# Tuning a minibinder against a HicB-like antitoxin domain protein

The target was a HicB-like antitoxin domain-containing protein from the Terrabacteria group, and the binder was a 64-residue miniprotein.

Target sequence: MKLTYPIVLIPFRDGSGGYTVEIPDLPGCVTEGRDLAEALFMAQDAASGWVLTELKDGKPIPTTSNLTEIKPDNPDAMVRIVTLDMDAYATKYGRE

Starting binder: VFFARLANLTEEEAEKRFERILKRIEERYGDKKRSEKVKKAFIKFFKRFLRHHPKYASLLEELQ

Predicted structure:
Amino acid sequence: MKLTYPIVLIPFRDGSGGYTVEIPDLPGCVTEGRDLAEALFMAQDAASGWVLTELKDGKPIPTTSNLTEIKPDNPDAMVRIVTLDMDAYATKYGRE
Amino acid sequence: VFFARLANLTEEEAEKRFERILKRIEERYGDKKRSEKVKKAFIKFFKRFLRHHPKYASLLEELQ
Repeated sequence: MKLTYPIVLIPFRDGSGGYTVEIPDLPGCVTEGRDLAEALFMAQDAASGWVLTELKDGKPIPTTSNLTEIKPDNPDAMVRIVTLDMDAYATKYGRE
Repeated sequence: VFFARLANLTEEEAEKRFERILKRIEERYGDKKRSEKVKKAFIKFFKRFLRHHPKYASLLEELQ
């Protein structure tokens, strides 16, 4: 099962090059990375963990918003798309 | 990249990451109401995540 979600990355204010990541379609799914590449990876991992938790609780998976619906109020924000492979993630982490 | 997967962290590492993300939420939003709303949602999810991973039982109890 493959899913896609838009994510919002906002640079840290300390100039270190890191990002905070929020996933608007997944309430409470927030993570961070020390650079852009790590932030993208951490977003995929956090979103996968979030979705897996919903599946374990028997809850529906949120639908994906269109990119045009994502309007960050921070001028430094970036919007990207992450793809989740839930079959691979659930096989590796779903039992524990 | 074992640091990227929350379930592979020690309880201490998970607690440190939890607190670091709370700090980032505060920094990300200038509006205190929005910051608190996002923090509440994050904490709620984090507790649900911990509930599915018995090795974090002490951390889950501490957060409740």

The binder's first helix lay across the target's strands, meeting hydrophobic I10, F12 and V30, polar T20 and T31, and acidic E22 and E32. Its second helix reached a target helix bearing W50, T53, K56 and D57, while its N-terminal loop touched target F41.

All effects on binding described here came from a structure prediction model, not from experiments. Each variant was built from, and compared with, the best design so far, called the parent.

## H52K

Binder H52, in the second helix, rested against target K56 and hydrogen-bonded to D57. With lysine in its place, predicted affinity fell. The lysine still touched target K56 and formed a salt bridge with D57, but a full positive charge beside K56 may have offset that attraction. Histidine stayed.

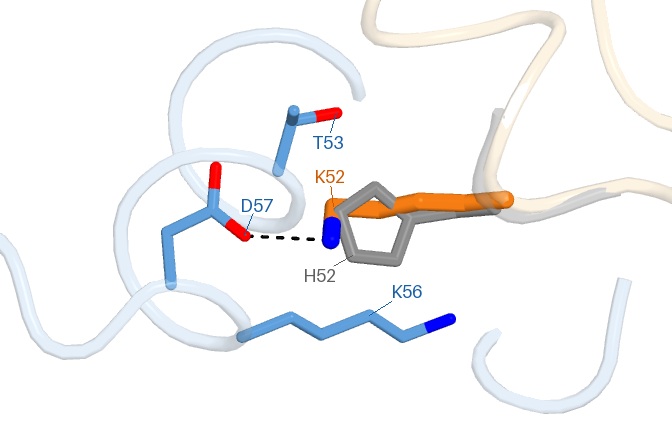
H52K, with the old side chain in gray, the new one in orange, and target T53, K56 and D57 in blue. Dashes in these pictures mark polar contacts in a single prediction; the text follows the consensus of the predictions, so the two can differ.

## R28D

In the first helix, binder R28 lay against target I10 and formed a salt bridge with E22. Reversing its charge was expected to enhance affinity, and this variant became the parent. The aspartate hydrogen-bonded to target T20, while neighboring binder Y29 settled against target I10 and E22. The shorter side chain probably made room for that ring while finding a polar partner of its own.

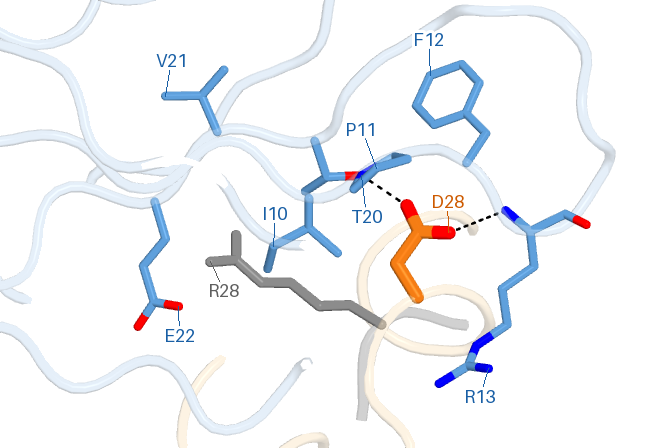
R28D among target residues including I10, R13, T20 and E22.

## R34G

Binder R34, in the second helix, paired with target E22 in the new parent. The glycine variant was expected to be a weaker binder and was dropped. Position 34 no longer held any steady contact. The lost salt bridge was a likely cause, and glycine's flexibility may also have loosened the helix.

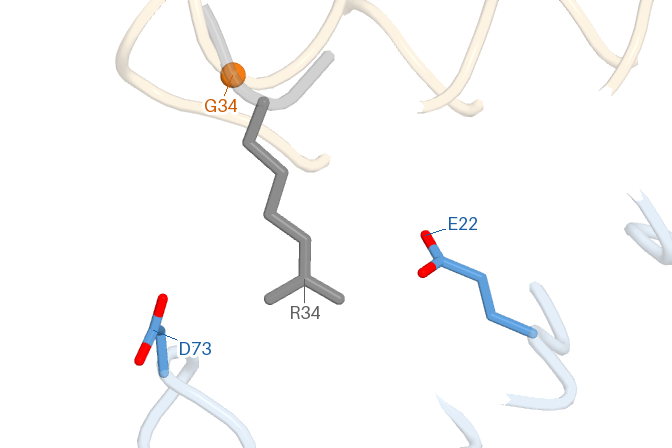
R34G with target E22 and D73.

## R24V

From the first helix, binder R24 stretched over target F12 and T20. Valine lowered predicted affinity. It kept both contacts and added target E32, but nearby binder E27 and D28 lost their hydrogen bonds to target R13 and T20. A short, branched residue, less suited to a helix, may have unsettled this stretch.

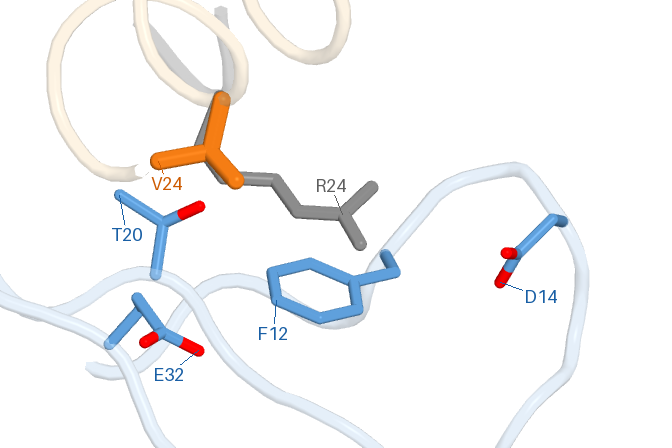
R24V beside target F12, D14, T20 and E32.

## F3Y + R5D + L9K + E61K

In the N-terminal loop, binder F3 touched target E38 and F41. Binder R5 lay along target F41, with a salt bridge to D45 and a hydrogen bond to Y93. Binder L9, also in a loop, and E61, in the third helix, had no steady contacts.

Together, the substitutions were expected to reduce affinity. The new tyrosine sat against target A46 and G49, and the other three residues held no steady contact. Losing the arginine's interactions was a plausible cause, though this variant alone could not establish it.

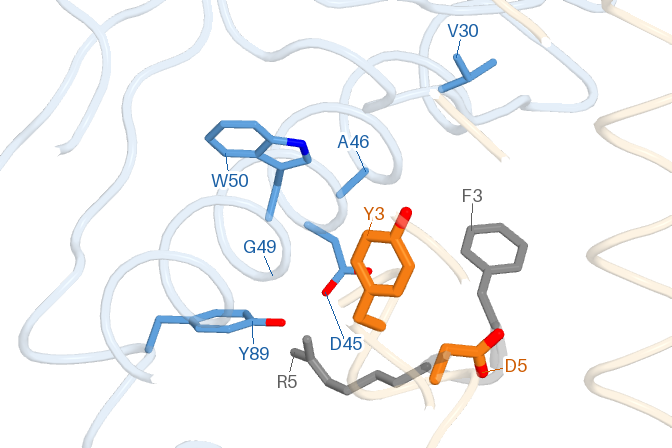
F3Y and R5D near target D45, A46 and G49, with the old binder laid onto the new pose.

## R5D

This variant changed only binder R5, the partner of target F41, D45 and Y93. Predicted affinity fell, so this substitution was enough to do harm by itself. The aspartate made no steady contact, probably because it was too short to span the aromatic residues and was repelled by target D45.

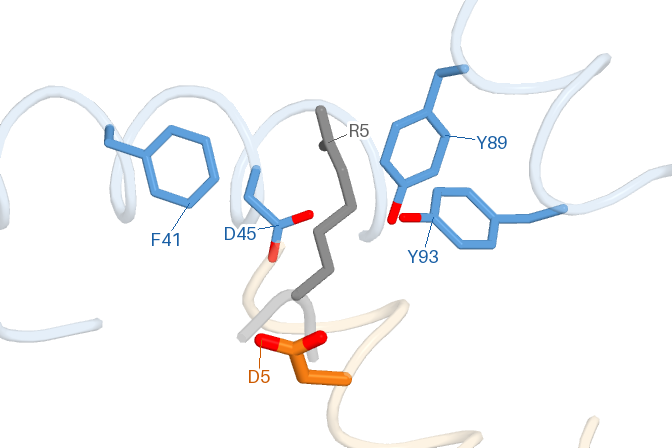
R5D with target F41, D45, Y89 and Y93.

## Y29L

Binder Y29, in the loop after the first helix, touched target I10 and E22 and hydrogen-bonded to the latter. Leucine left predicted affinity about the same, and the parent was retained. The new side chain contacted target E22 and V30 without the hydrogen bond, suggesting that nonpolar contact could stand in for it.

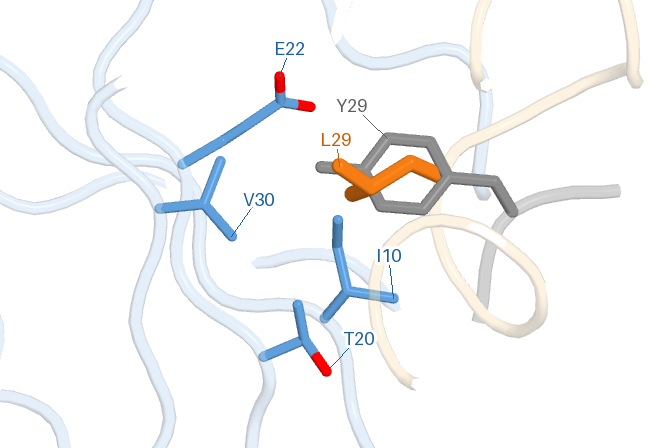
Y29L among target I10, T20, E22 and V30.

## R24K

Lysine preserved the positive charge of binder R24, which lay over target F12 and T20. The result was expected to be a weaker binder. The lysine held on to target F12 but lost T20, so charge alone apparently could not replace arginine's longer reach and broad, flat tip.

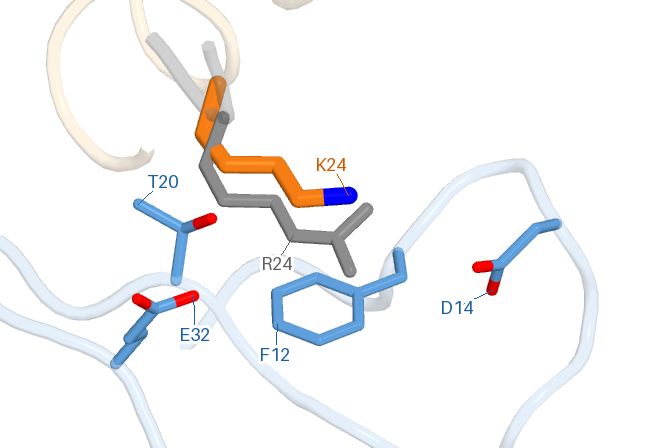
R24K beside target F12, D14, T20 and E32.

## A7V + Y29I + F42R + H52F

In the binder's loops, A7 grazed target Y93, and Y29 engaged target I10 and E22. In its second helix, F42 rested on target V30, and H52 met target K56 and D57.

Predicted affinity fell sharply, and the binder could not be placed reliably, leaving its new contacts unknown. Putting a charged arginine against hydrophobic target V30 may have been costly, but any of the substitutions could have contributed.

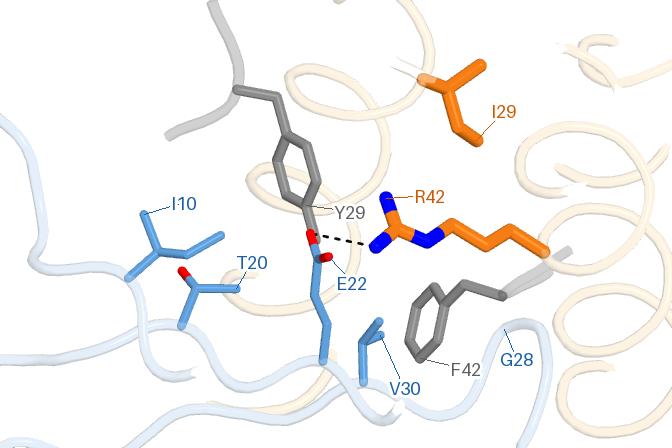
F42R and Y29I with target I10, T20, E22, G28 and V30.

## I25Q + Y29F + F45Y + H53Y

Binder I25, in the first helix, touched target V30, while binder Y29 met target I10 and E22. Binder F45, in the second helix, leaned on target W50 and T53. The binder's loop residue H53 had no steady partner.

This combination was expected to be a much weaker binder, and no dependable arrangement of the complex emerged. Both I25Q and F45Y added polar groups to largely nonpolar contacts, a possible explanation that was not tested separately.

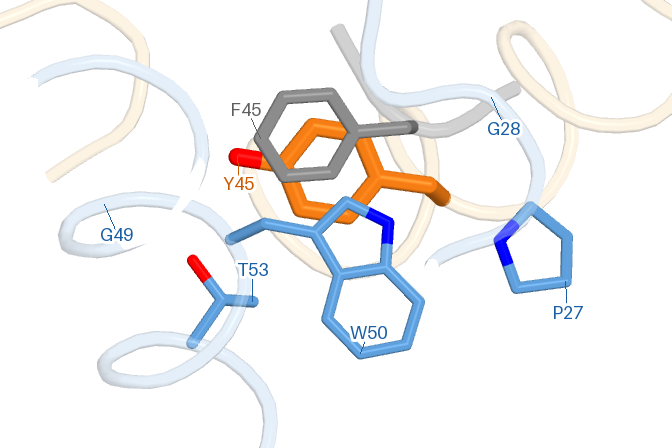
F45Y near target P27, G28, G49, W50 and T53.

## A14L + D28R + H52P + E62A

Binder D28 hydrogen-bonded to target T20, and binder H52 engaged target K56 and D57. Binder A14 and E62, in the first and third helices, lacked steady contacts.

The four substitutions were expected to reduce affinity greatly, and the binder shifted on the target. The restored arginine regained its salt bridge with target E22 and touched I10, which binder Y29 lost. The proline made no steady contact, nor did the other two new residues. Renewed crowding at position 28 and a proline distorting the second helix's end could both have mattered.

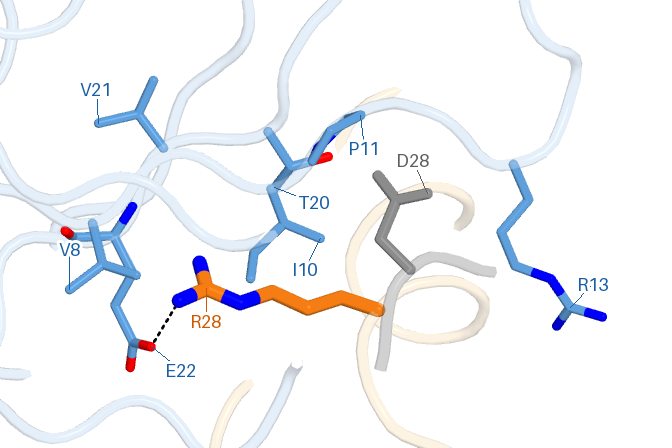
D28R among target residues including V8, I10, T20 and E22.

## F42N

Here binder F42, whose ring rested on target V30, became a small polar residue. Predicted affinity dropped steeply. The asparagine hydrogen-bonded to the backbone of target G28, but the binder shifted, and its R24, Y29 and R48 each lost a contact. The phenylalanine's hydrophobic bulk probably helped seat both helices, a job the new hydrogen bond could not do.

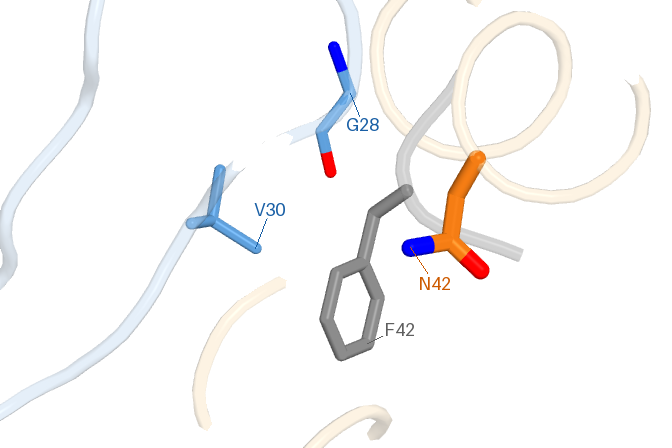
F42N with target G28 and V30.

## R24Y

An aromatic ring replaced binder R24 over target F12 and T20. This substitution was expected to reduce affinity, although tyrosine kept both contacts and added target E32. The contacts alone did not explain the loss. Since valine and lysine had also fallen short, the position may have needed arginine's combination of shape and positive charge near acidic target E32.

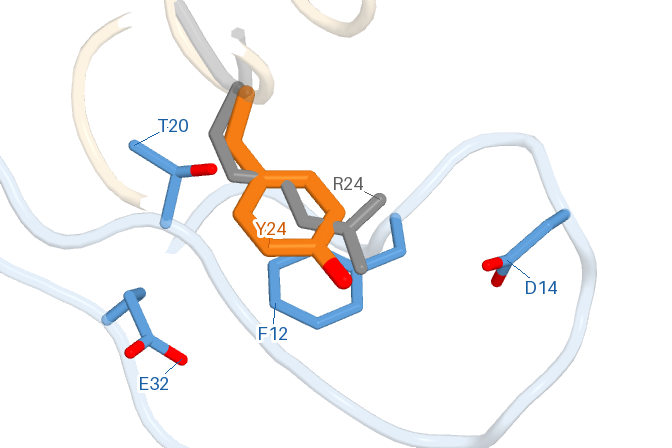
R24Y beside target F12, D14, T20 and E32.

## R17K

Binder R17, in the first helix, only brushed target M42 and D45. With lysine, predicted affinity was essentially unchanged, and the parent stayed. The lysine made similarly faint contact with target T31 and M42, suggesting that neither basic residue contributed much here.

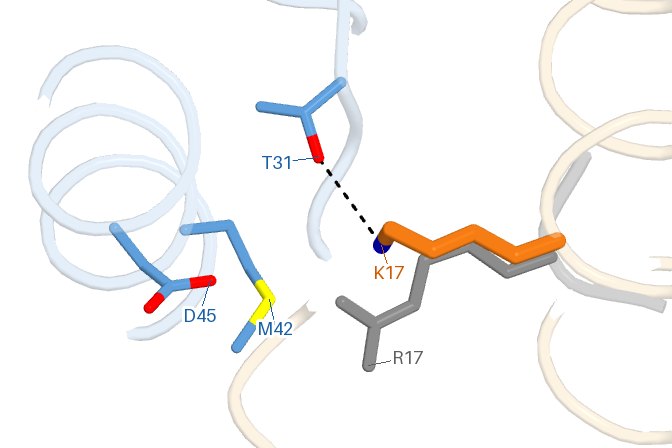
R17K near target T31, M42 and D45.

## R17M + I21E + F42W + F49W

In the first helix, binder R17 skimmed target M42 and D45, while binder I21 sat on target V30 and T31. In the second, binder F42 also met target V30, and binder F49 lightly touched target T53.

The variant was expected to be a far weaker binder and had no reliable placement. A charge at position 21 or a larger ring at 42 could have disrupted the hydrophobic cluster around target V30, but the individual effects were unresolved.

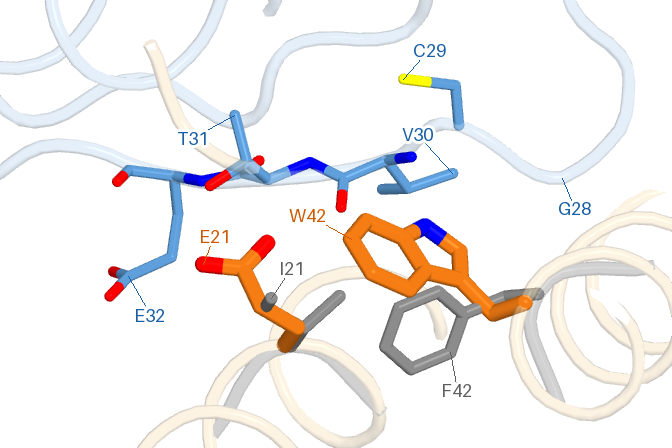
I21E and F42W near target G28, V30, T31 and E32, with the variant laid onto the earlier design's pose.

## V1S

The binder's first residue, V1, lay against target F41. Predicted affinity rose with serine, and the new parent carried V1S + R28D. The serine had no steady target contact, but binder A7 now rested against target Y93. A polar terminus may have let the loop settle more favorably, which would make the benefit indirect.

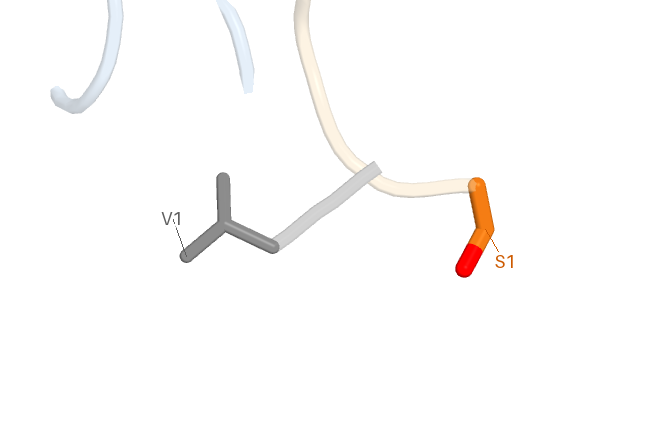
V1S, with the old binder laid onto the new pose and no target residue close enough to be drawn.

## F3Y + R5D + A7N + Y29F

All four substitutions lay in loops. Binder F3 touched target A37, E38 and F41; binder R5 engaged target F41, D45 and Y93; and binder A7 also met target Y93. Binder Y29 contacted target I10 and hydrogen-bonded to E22.

Predicted affinity fell. Positions 5 and 7 lost their contacts, and the new tyrosine moved to target D45, A46 and G49. Binder F29 kept the ring contacts without the hydrogen bond. R5D was the leading suspect, given its earlier result alone.

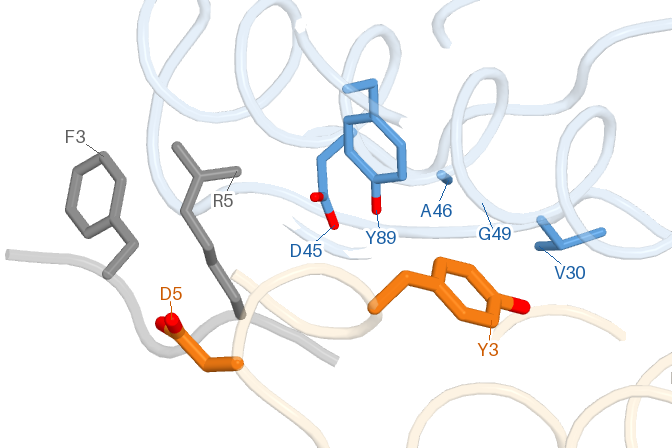
F3Y and R5D near target D45, A46, G49 and Y89, with the old binder laid onto the new pose.

## R48E

Binder R48, in the second helix, touched target T53 and formed salt bridges with E54 and D57, though it sat near the target's positive K59. The charge reversal was expected to reduce affinity, so the parent stood. Glutamate paired with target K59 but faced acidic E54 and D57, and that repulsion probably outweighed the new attraction.

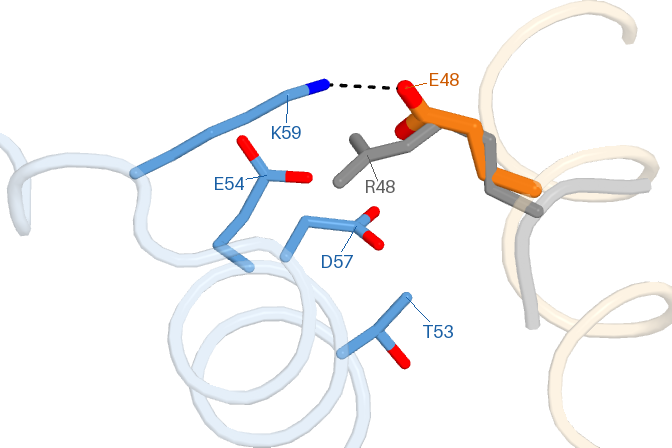
R48E with target T53, E54, D57 and K59.

## R17Y + Y29F + G30E + R48E

Binder R17 grazed target M42 and D45. In the loop between the first two helices, binder Y29 engaged target I10 and E22, and binder G30 just reached target R13. Binder R48 touched target T53 and paired with E54 and D57.

This variant was expected to be a stronger binder, and all four substitutions were kept. Binder Y17 hydrogen-bonded to target T31 and the backbone of V30, while binder F29 stayed on target I10 and E22. Binder E30 formed a salt bridge with target R13, touched D73 and hydrogen-bonded to N74. Binder E48 remained close to the like charge of target D57.

The new polar contacts at positions 17 and 30 plausibly drove the gain, but neither substitution was tested alone. R48E, unfavorable by itself, may simply have been carried along.

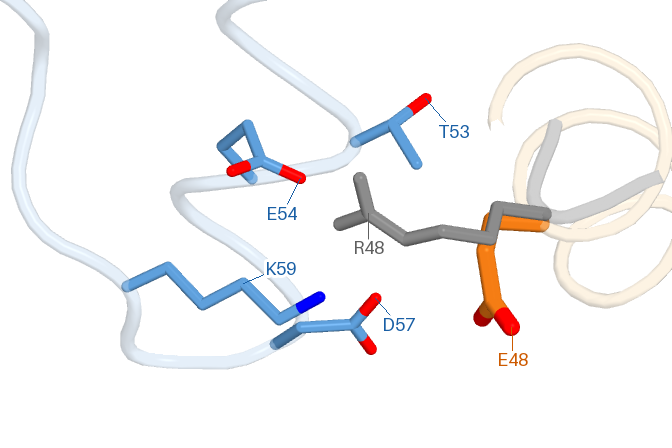
R48E in the combined variant, with target T53, E54, D57 and K59.

## The best design

The best design carried V1S + R17Y + R28D + Y29F + G30E + R48E. Its predicted affinity was far above that of the starting binder, and its interface was modelled with confidence.

Final binder: SFFARLANLTEEEAEKYFERILKRIEEDFEDKKRSEKVKKAFIKFFKEFLRHHPKYASLLEELQ

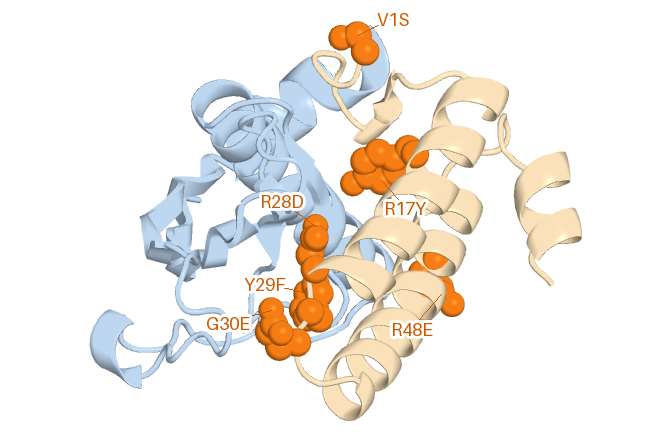
The whole final complex, with the target in pale blue, the binder in pale orange and side chains that differ from the start as orange spheres.

## What this target wants from a binder

The predictions favored a hydrophobic center: binder I21, I25 and F42 around target G28 and V30, and binder F45 against target W50. The evidence was clearest for F42, since the others changed only in combinations. Every variant that put a more polar residue into this group was expected to bind far more weakly.

Around that center, they favored arginine at binder position 5 for target F41 and D45, at 24 for target F12 and T20, and at 34 for target E22 and D73. Short, acidic aspartate was preferred to arginine at binder position 28, histidine to lysine at 52, and serine to valine at 1. Position 29 accepted a ring or leucine. Binder Y17 and E30 added polar contacts to the target's strands and loops, though their support came from a single combined variant.

The predictions argued against aspartate at binder position 5, glycine at 34 and, taken alone, glutamate at 48. They also cautioned against judging a substitution by one new bond: H52K, F42N and R48E each made a salt bridge or hydrogen bond, yet each on its own lowered predicted affinity.